# Mutating a minibinder against an Smr domain-containing protein

The target is an Smr domain-containing protein from Acidobacteriota.

Target sequence: MTGKPVRIPIESEIDLHAFAPADIRSVVEEYITAAAAAGLREVRLIHGRGRGVQRGIVQAALERHPRVAEFWDDTASHLGATIAILRDHRDL

Starting binder sequence: NEDLEYLDFLKEQGRELDEEVRTAKPKSKKDARELRTQFAIVKAYFLKYIEEFLKEAEKLKKVDPELGEEVKEGAEELKEEVEAIIPQ

The two are predicted to dock like this:
């Protein structure tokens, strides 16, 4: 593992329940940056249905992120996740 | 065996993550927040991989109970160690 930049590969799905609510915005920002750098084009962010508070935080972060082309609710998860389409690294 | 080799790989990666967290020297408050978040993401994926590996250990127990239990116990211990890593 000497000199390797990545030890565990970034995936096209992240379960945001693993993180404290206060950290969600930062996690989304860093995850999207890393996913775009890894060449991923479509990612799925699992935030839960609840009252929509986490969904709102996640989607606001996606709206501001320069690497996000578009996003929408994942209907297969009953609004418990968001799908985001990422810009190609070359586009920026 | 491939399962024990994978467990050893995960153990080494867990020690490396813990060392990086303990020795990180951020250059600014912004850098510190970014590093903390990056470590948290890596930790979360690591725990996910351990959970998936535990499921494989249960399947292994059906064909080799002694090896499956050894793998499961090692993975459970590793899970506790990784959960204890606190990104700053």
């Amino acid at each position: 593992m000497t000199g390797k930049p990545v030890r565990i590969p970034i995936e096209s799905e992240i379960d945001l329940h693993a993180f404290a609510p206060a950290d969600i915005r930062s996690v989304v920002e860093e995850y999207i940056t890393a996913a775009a750098a890894a060449g991923l084009r479509e990612v799925r962010l699992i935030h839960g249905r609840g009252r929509g508070v986490q969904r709102g935080i996640v989607q606001a972060a996606l709206e501001r992120h320069p690497r996000v082309a578009e996003f929408w609710d994942d209907t297969a998860s009953h609004l418990g996740a968001t799908i985001a389409i990422l810009r190609d690294h070359r586009d920026l | 065996n491939e399962d024990l080799e994978y467990l050893d790989f995960l153990k080494e990666q867990g020690r490396e993550l813990d060392e990086e967290v303990r020795t990180a020297k951020p250059k600014s408050k912004k850098d510190a927040r970014e590093l903390r978040t990056q470590f948290a993401i890596v930790k979360a994926y690591f725990l996910k991989y351990i959970e998936e590996f535990l499921k494989e250990a249960e399947k292994l127990k059906k064909v080799d109970p002694e090896l499956g239990e050894e793998v499961k116990e090692g993975a459970e211990e590793l899970k506790e160690e990784v959960e204890a890593i606190i990104p700053q």

All structures here are computed, and the effects on binding are predictions that no experiment has tested.

## Trial 1: I41->N and Y45->H

Q: On the binder's second helix, I41 nestles among target I14, F19, V27, E30 and Y31, while Y45 touches target I10 and E11 and hydrogen-bonds to the backbone of E11 and E13. What do asparagine and histidine do here?

A: Predicted affinity is far lower, so the start remains the reference, the best design so far. The variant has no reliable bound structure, plausibly because both mutations remove hydrophobic surface.

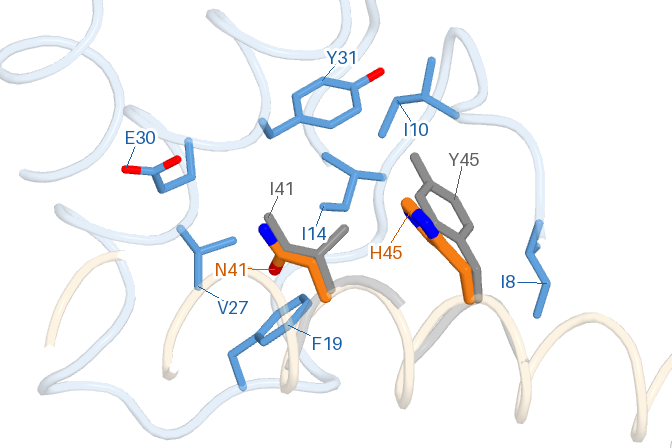
I41->N and Y45->H overlaid on the reference pose, with old side chains gray, new ones orange, and target residues including I10, I14 and F19 blue. Here and below, any dashes link polar atoms that lie close in one sampled model; the text follows the consensus of the predictions, so the two can differ.

## Trial 2: D3->Y and F9->W

Q: On the binder's first helix, D3 has no lasting target contact and F9 grazes target R7. How do tyrosine and tryptophan compare?

A: The pair is predicted to strengthen binding and joins the reference. W9 rests against target K4 while Y3 stays unengaged, so the larger ring may be responsible, though neither mutation is tested alone.

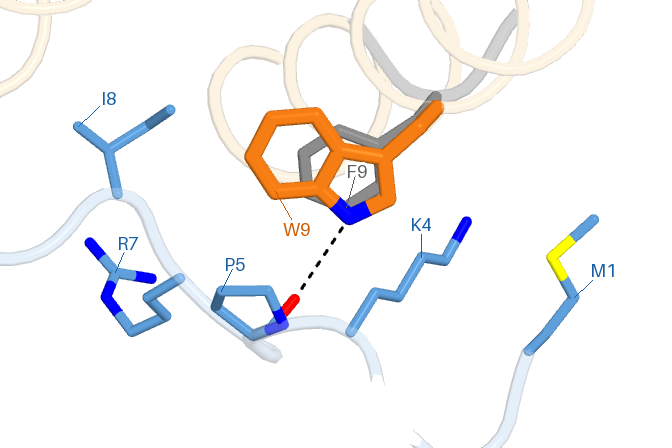
F9->W near target K4, R7 and I8.

## Trial 3: A44->K and Y49->V

Q: In the second helix, A44 touches target F19, and Y49 lies against target I8 and hydrogen-bonds to E11. What happens with lysine and valine?

A: This variant is expected to be a much weaker binder, and it cannot be placed with confidence. A long, charged lysine may crowd F19, and valine lacks tyrosine's reach and hydroxyl.

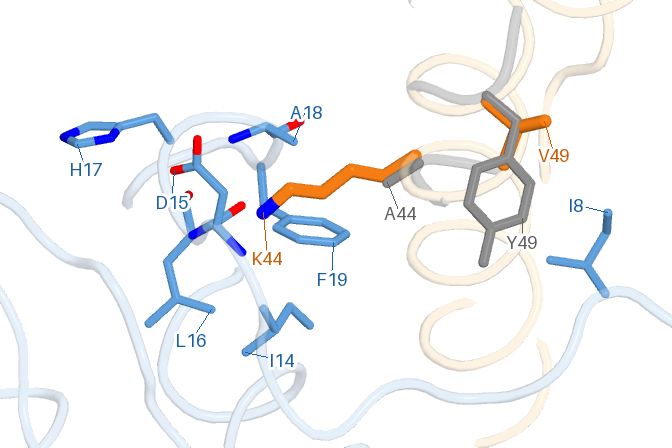
A44->K and Y49->V overlaid on the reference pose near target I8 and F19.

## Trial 4: E34->R and A40->L

Q: Binder E34 sits against target E30, another negative charge, and A40 touches target F19. What follows from arginine and leucine at these second-helix sites?

A: Predicted affinity is far higher, and both mutations carry forward. R34 forms a salt bridge with E30, and L40 keeps the F19 contact. Turning repulsion into attraction probably helps, as may leucine's larger hydrophobic surface.

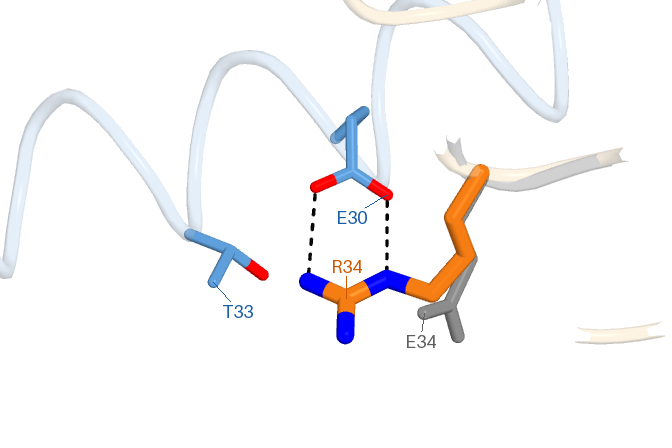
E34->R beside target E30 and T33.

## Trial 5: Y45->I and K48->R

Q: Binder Y45 hydrogen-bonds to the target backbone, and nearby K48 forms a salt bridge with target E11. How do isoleucine and arginine fare?

A: They are predicted to weaken binding. R48 preserves the bridge, but I45 only brushes target I8, I10 and E11, and binder I41 loses target I14. The missing tyrosine ring and hydrogen bonds are the likelier cause.

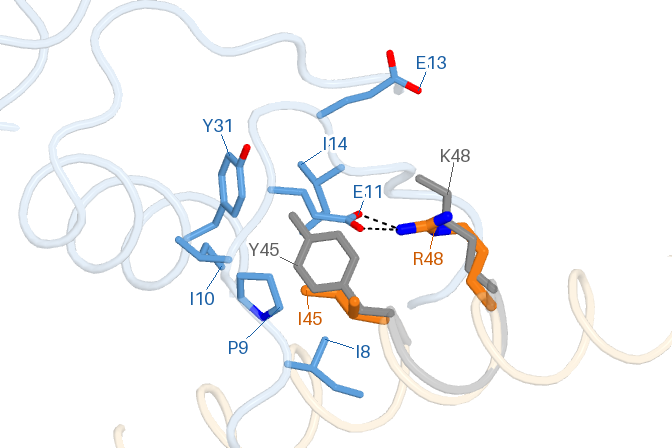
Y45->I and K48->R near target I10, E11 and E13.

## Trial 6: R36->M and L40->V

Q: On the second helix, R36 forms a salt bridge with target D23, and L40 leans on target F19. What if they become methionine and valine?

A: Predicted affinity is much lower. V40 still meets F19, but M36 finds no steady partner. Binder R34 also loses its bridge to target E30, and I41 its contact with target I14. Lost charge pairing could explain much of the drop.

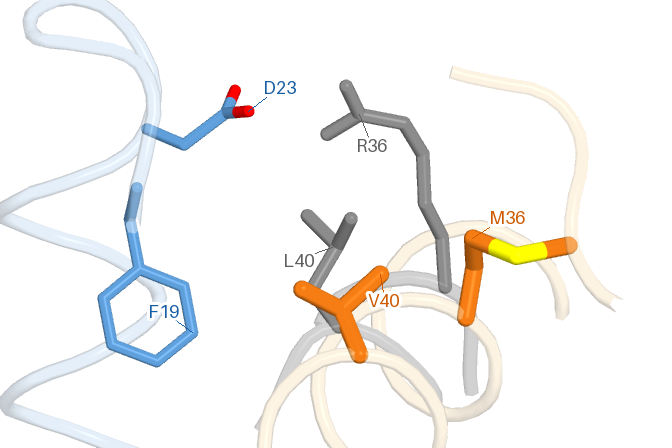
R36->M and L40->V beside target F19 and D23.

## Trial 7: E20->H and R36->N

Q: First-helix E20 pairs with target R7, as R36 does with target D23. What is the effect of histidine and asparagine?

A: A much weaker binder is expected. H20 touches target V6, N36 holds no contact, and both salt bridges disappear. Polarity alone appears a poor substitute for complementary charge.

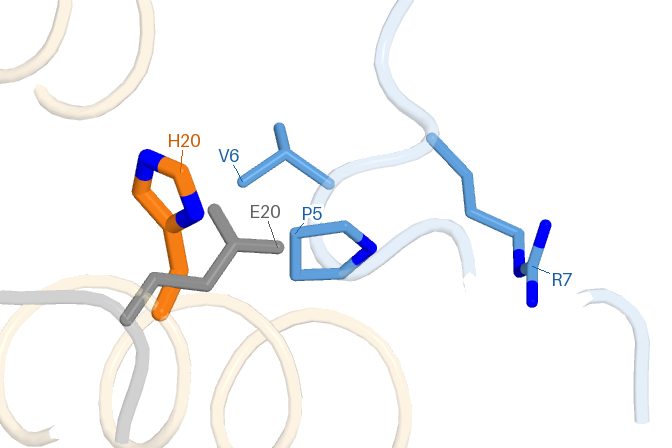
E20->H near target P5, V6 and R7.

## Trial 8: E16->L and Y45->H

Q: First-helix E16 skims target V6, while Y45 bonds to the backbone of target E11 and E13. How do leucine and histidine compare?

A: Predicted affinity is lower. L16 stays marginal, and H45 touches target I10 and I14 without the backbone bonds, perhaps because it is too short. Binder Y49 also stops packing against E11.

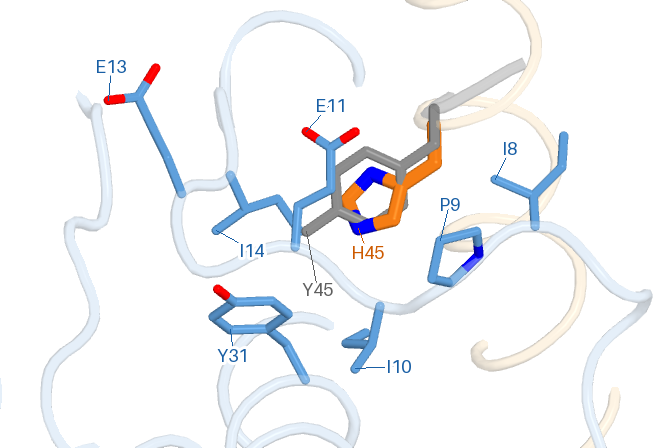
Y45->H among target I10, E11, E13 and I14.

## Trial 9: L40->V and Y49->R

Q: Binder L40 contacts target F19, and Y49 contacts target I8 and E11. What do valine and arginine bring?

A: The pair is predicted to weaken binding, although R49 keeps I8 and makes a salt bridge with E11. V40 retains F19, but binder I41 loses target I14. The new bridge may not offset poorer packing.

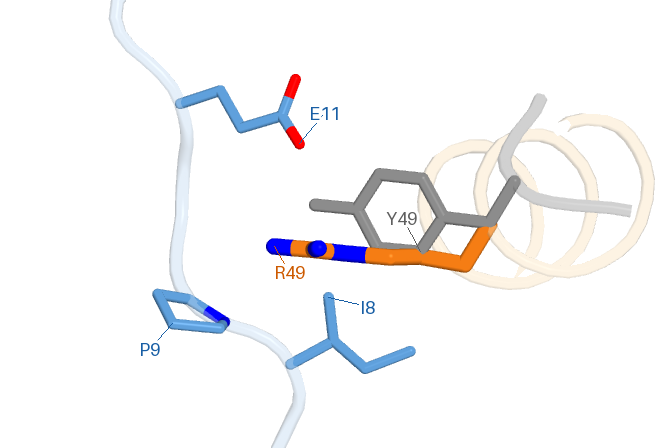
Y49->R beside target I8, P9 and E11.

## Trial 10: E20->D and Y45->W

Q: Binder E20 pairs with target R7, and Y45 hydrogen-bonds to the target backbone. What happens with a shorter acid and a larger ring?

A: The variant is expected to be a weaker binder. D20 loses R7, and W45 fits against target I10, E11, I14 and Y31 without the backbone bonds. Broader packing apparently cannot repay these polar losses.

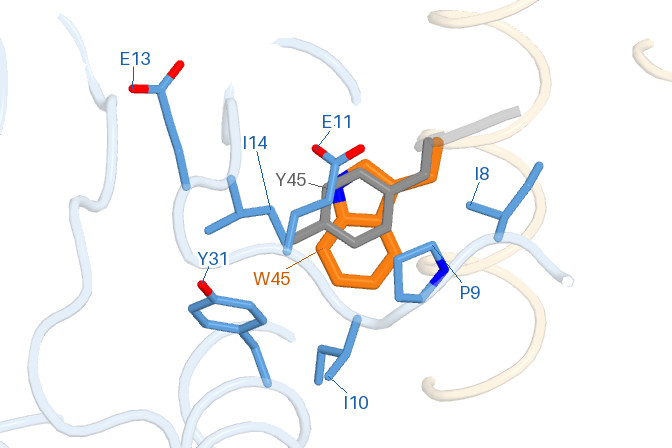
Y45->W among target I10, E11, I14 and Y31.

## Trial 11: E20->R and R34->P

Q: Binder E20 and R34 form salt bridges with target R7 and E30, respectively. How do arginine and proline fare?

A: Predicted affinity is lower. Both bridges vanish, though binder L40 gains contact with target D23. R20 now shares R7's charge, and P34, which hardly reaches E30, may also strain its helix.

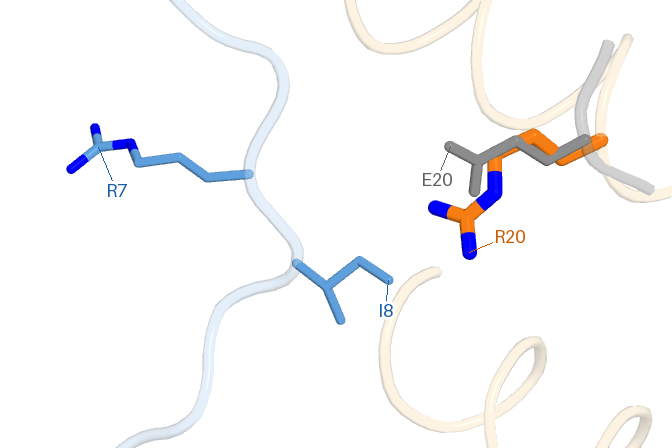
E20->R near target R7 and I8.

## Trial 12: T37->Y and Y49->I

Q: Binder T37 sits against S26, V27 and E30 on a target helix, while Y49 meets target I8 and E11. What do tyrosine and isoleucine change?

A: They are predicted to weaken binding greatly. Y37 adds a hydrogen bond to target D23, and binder R33 adds one to target S26, while I49 keeps I8 but loses E11. That loss or bulk at position 37 may matter, but the contacts do not fully explain so large a drop.

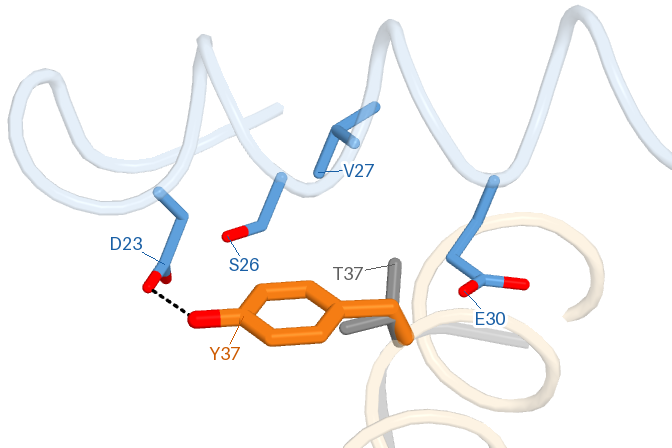
T37->Y beside target D23, S26, V27 and E30.

## Trial 13: W9->L and R36->I

Q: In the current reference, W9 only grazes target I8, and R36 pairs with target D23. What if they become leucine and isoleucine?

A: A weaker binder is expected. L9 touches target K4, but I36 has no stable contact, again suggesting that the D23 salt bridge matters.

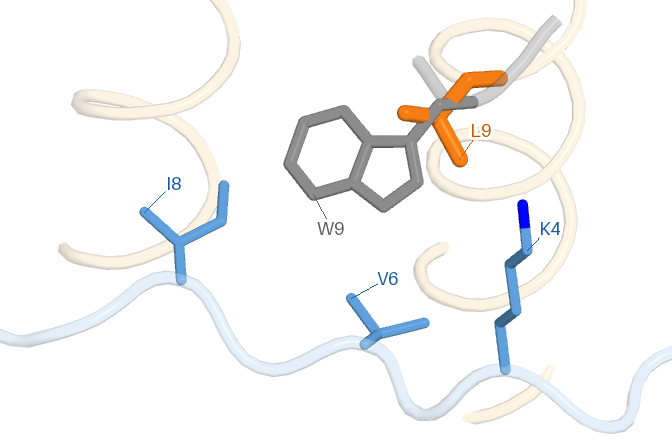
W9->L near target K4, V6 and I8.

## Trial 14: V42->W and F46->I

Q: On the second helix, V42 has no consistent target contact and F46 touches target I8. What is the effect of tryptophan and isoleucine?

A: Predicted affinity is higher, and this variant becomes the reference. W42 lies against target R7, I46 keeps I8, and binder Q13 gains a hydrogen bond to the I8 backbone. Redistributing bulk may let this target loop settle more snugly.

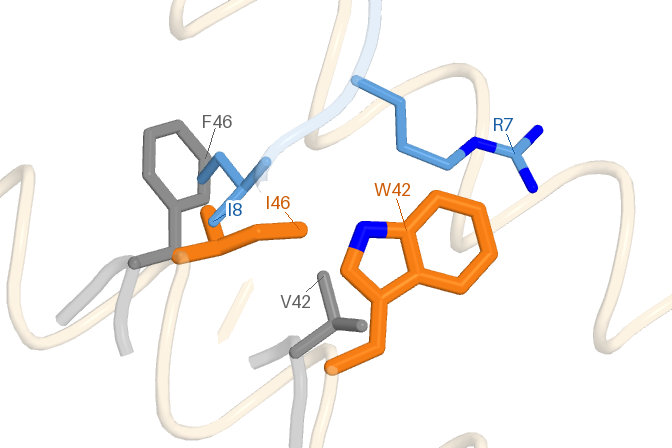
V42->W and F46->I beside target R7 and I8.

## Trial 15: L40->S and I41->F

Q: Binder L40 touches target F19 and D23, and I41 sits among target I14, F19, V27, E30 and Y31. How do serine and phenylalanine compare?

A: Predicted affinity is far lower, with no dependable bound arrangement. Serine gives up hydrophobic surface, and phenylalanine may be too large for isoleucine's space.

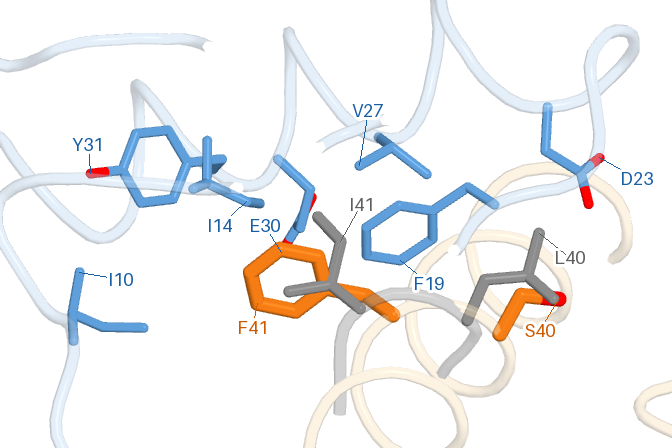
L40->S and I41->F overlaid on the reference pose near target F19, V27 and Y31.

## Trial 16: Y6->F and I46->V

Q: First-helix Y6 touches target M1 and K4, and I46 touches target I8. What happens when each is trimmed?

A: Predicted affinity is essentially unchanged, and the reference stays. F6 keeps only M1, V46 just brushes I8, and binder Y49 stops packing against target E11. These contacts seem to have some slack.

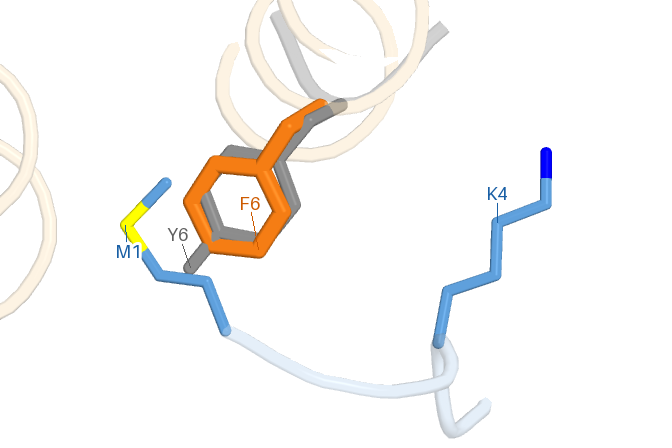
Y6->F beside target M1 and K4.

## Trial 17: Y3->E and I41->L

Q: Binder Y3 has no steady target partner, whereas I41 contacts the patch around target I14 and F19. What do glutamate and leucine do?

A: They are predicted to weaken binding. E3 remains unengaged, L41 keeps all its neighbors except I14, and binder Q13 loses its bond to target I8. Isoleucine's branching may suit this patch better.

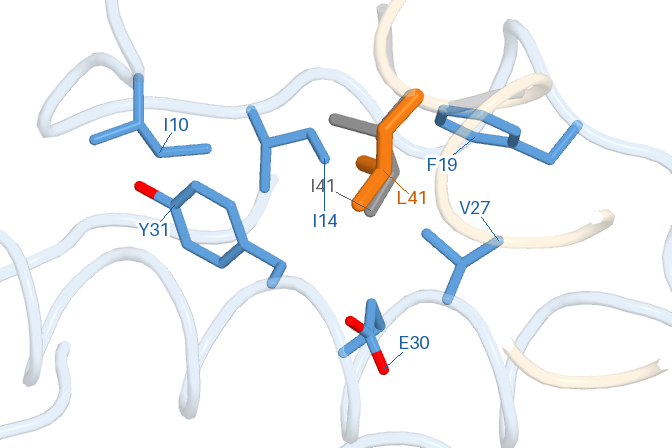
I41->L among target I14, F19, V27 and Y31.

## Trial 18: W9->N and E20->W

Q: Binder W9 now covers target K4, P5 and I8 and hydrogen-bonds to the P5 backbone, while E20 scarcely reaches target R7. How do asparagine and tryptophan fare?

A: The variant is expected to be a weaker binder. Neither new residue holds a contact, and the pose shifts. Binder Q13 loses target V6 and I8, while Q38 gains target I8, and W42 and Y49 gain target P9. W9 may help hold this loop in place.

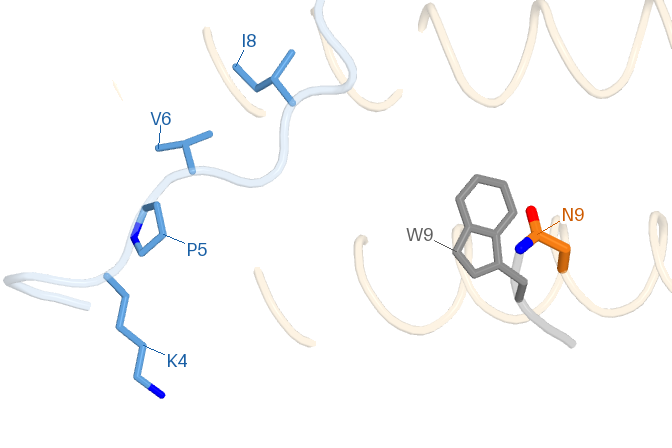
W9->N near target K4, P5, V6 and I8.

## What this target wants from a binder

The best design comes from trial 14 and carries D3->Y, F9->W, E34->R, A40->L, V42->W and F46->I. Its predicted affinity is far higher than the start's, and its interface is modeled with confidence.

Final binder sequence: NEYLEYLDWLKEQGRELDEEVRTAKPKSKKDARRLRTQFLIWKAYILKYIEEFLKEAEKLKKVDPELGEEVKEGAEELKEEVEAIIPQ

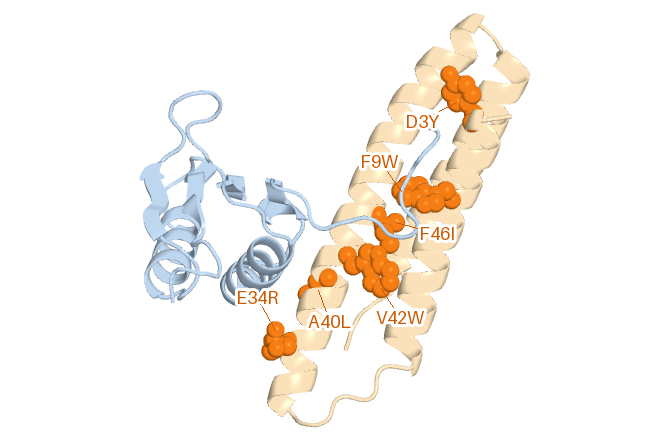
The final complex, with the target pale blue, the binder pale orange, and side chains that differ from the start as orange spheres.

The predictions favor a hydrophobic center on the binder's second helix: isoleucine at 41, with leucine at 40 and alanine at 44 against target F19. Positive side chains flank it at 34, 36 and 48, facing target E30, D23 and E11. Tyrosines at 45 and 49 combine packing with hydrogen bonds around target E11, while binder W9, Q13 and W42 engage the target's N-terminal loop.

Because the mutations come in pairs, individual preferences remain inferences. With that caveat, the predictions argue against an acid facing target E30, an uncharged residue at binder position 36, bulky residues at 37 or 44, and replacing I41, Y45 or Y49.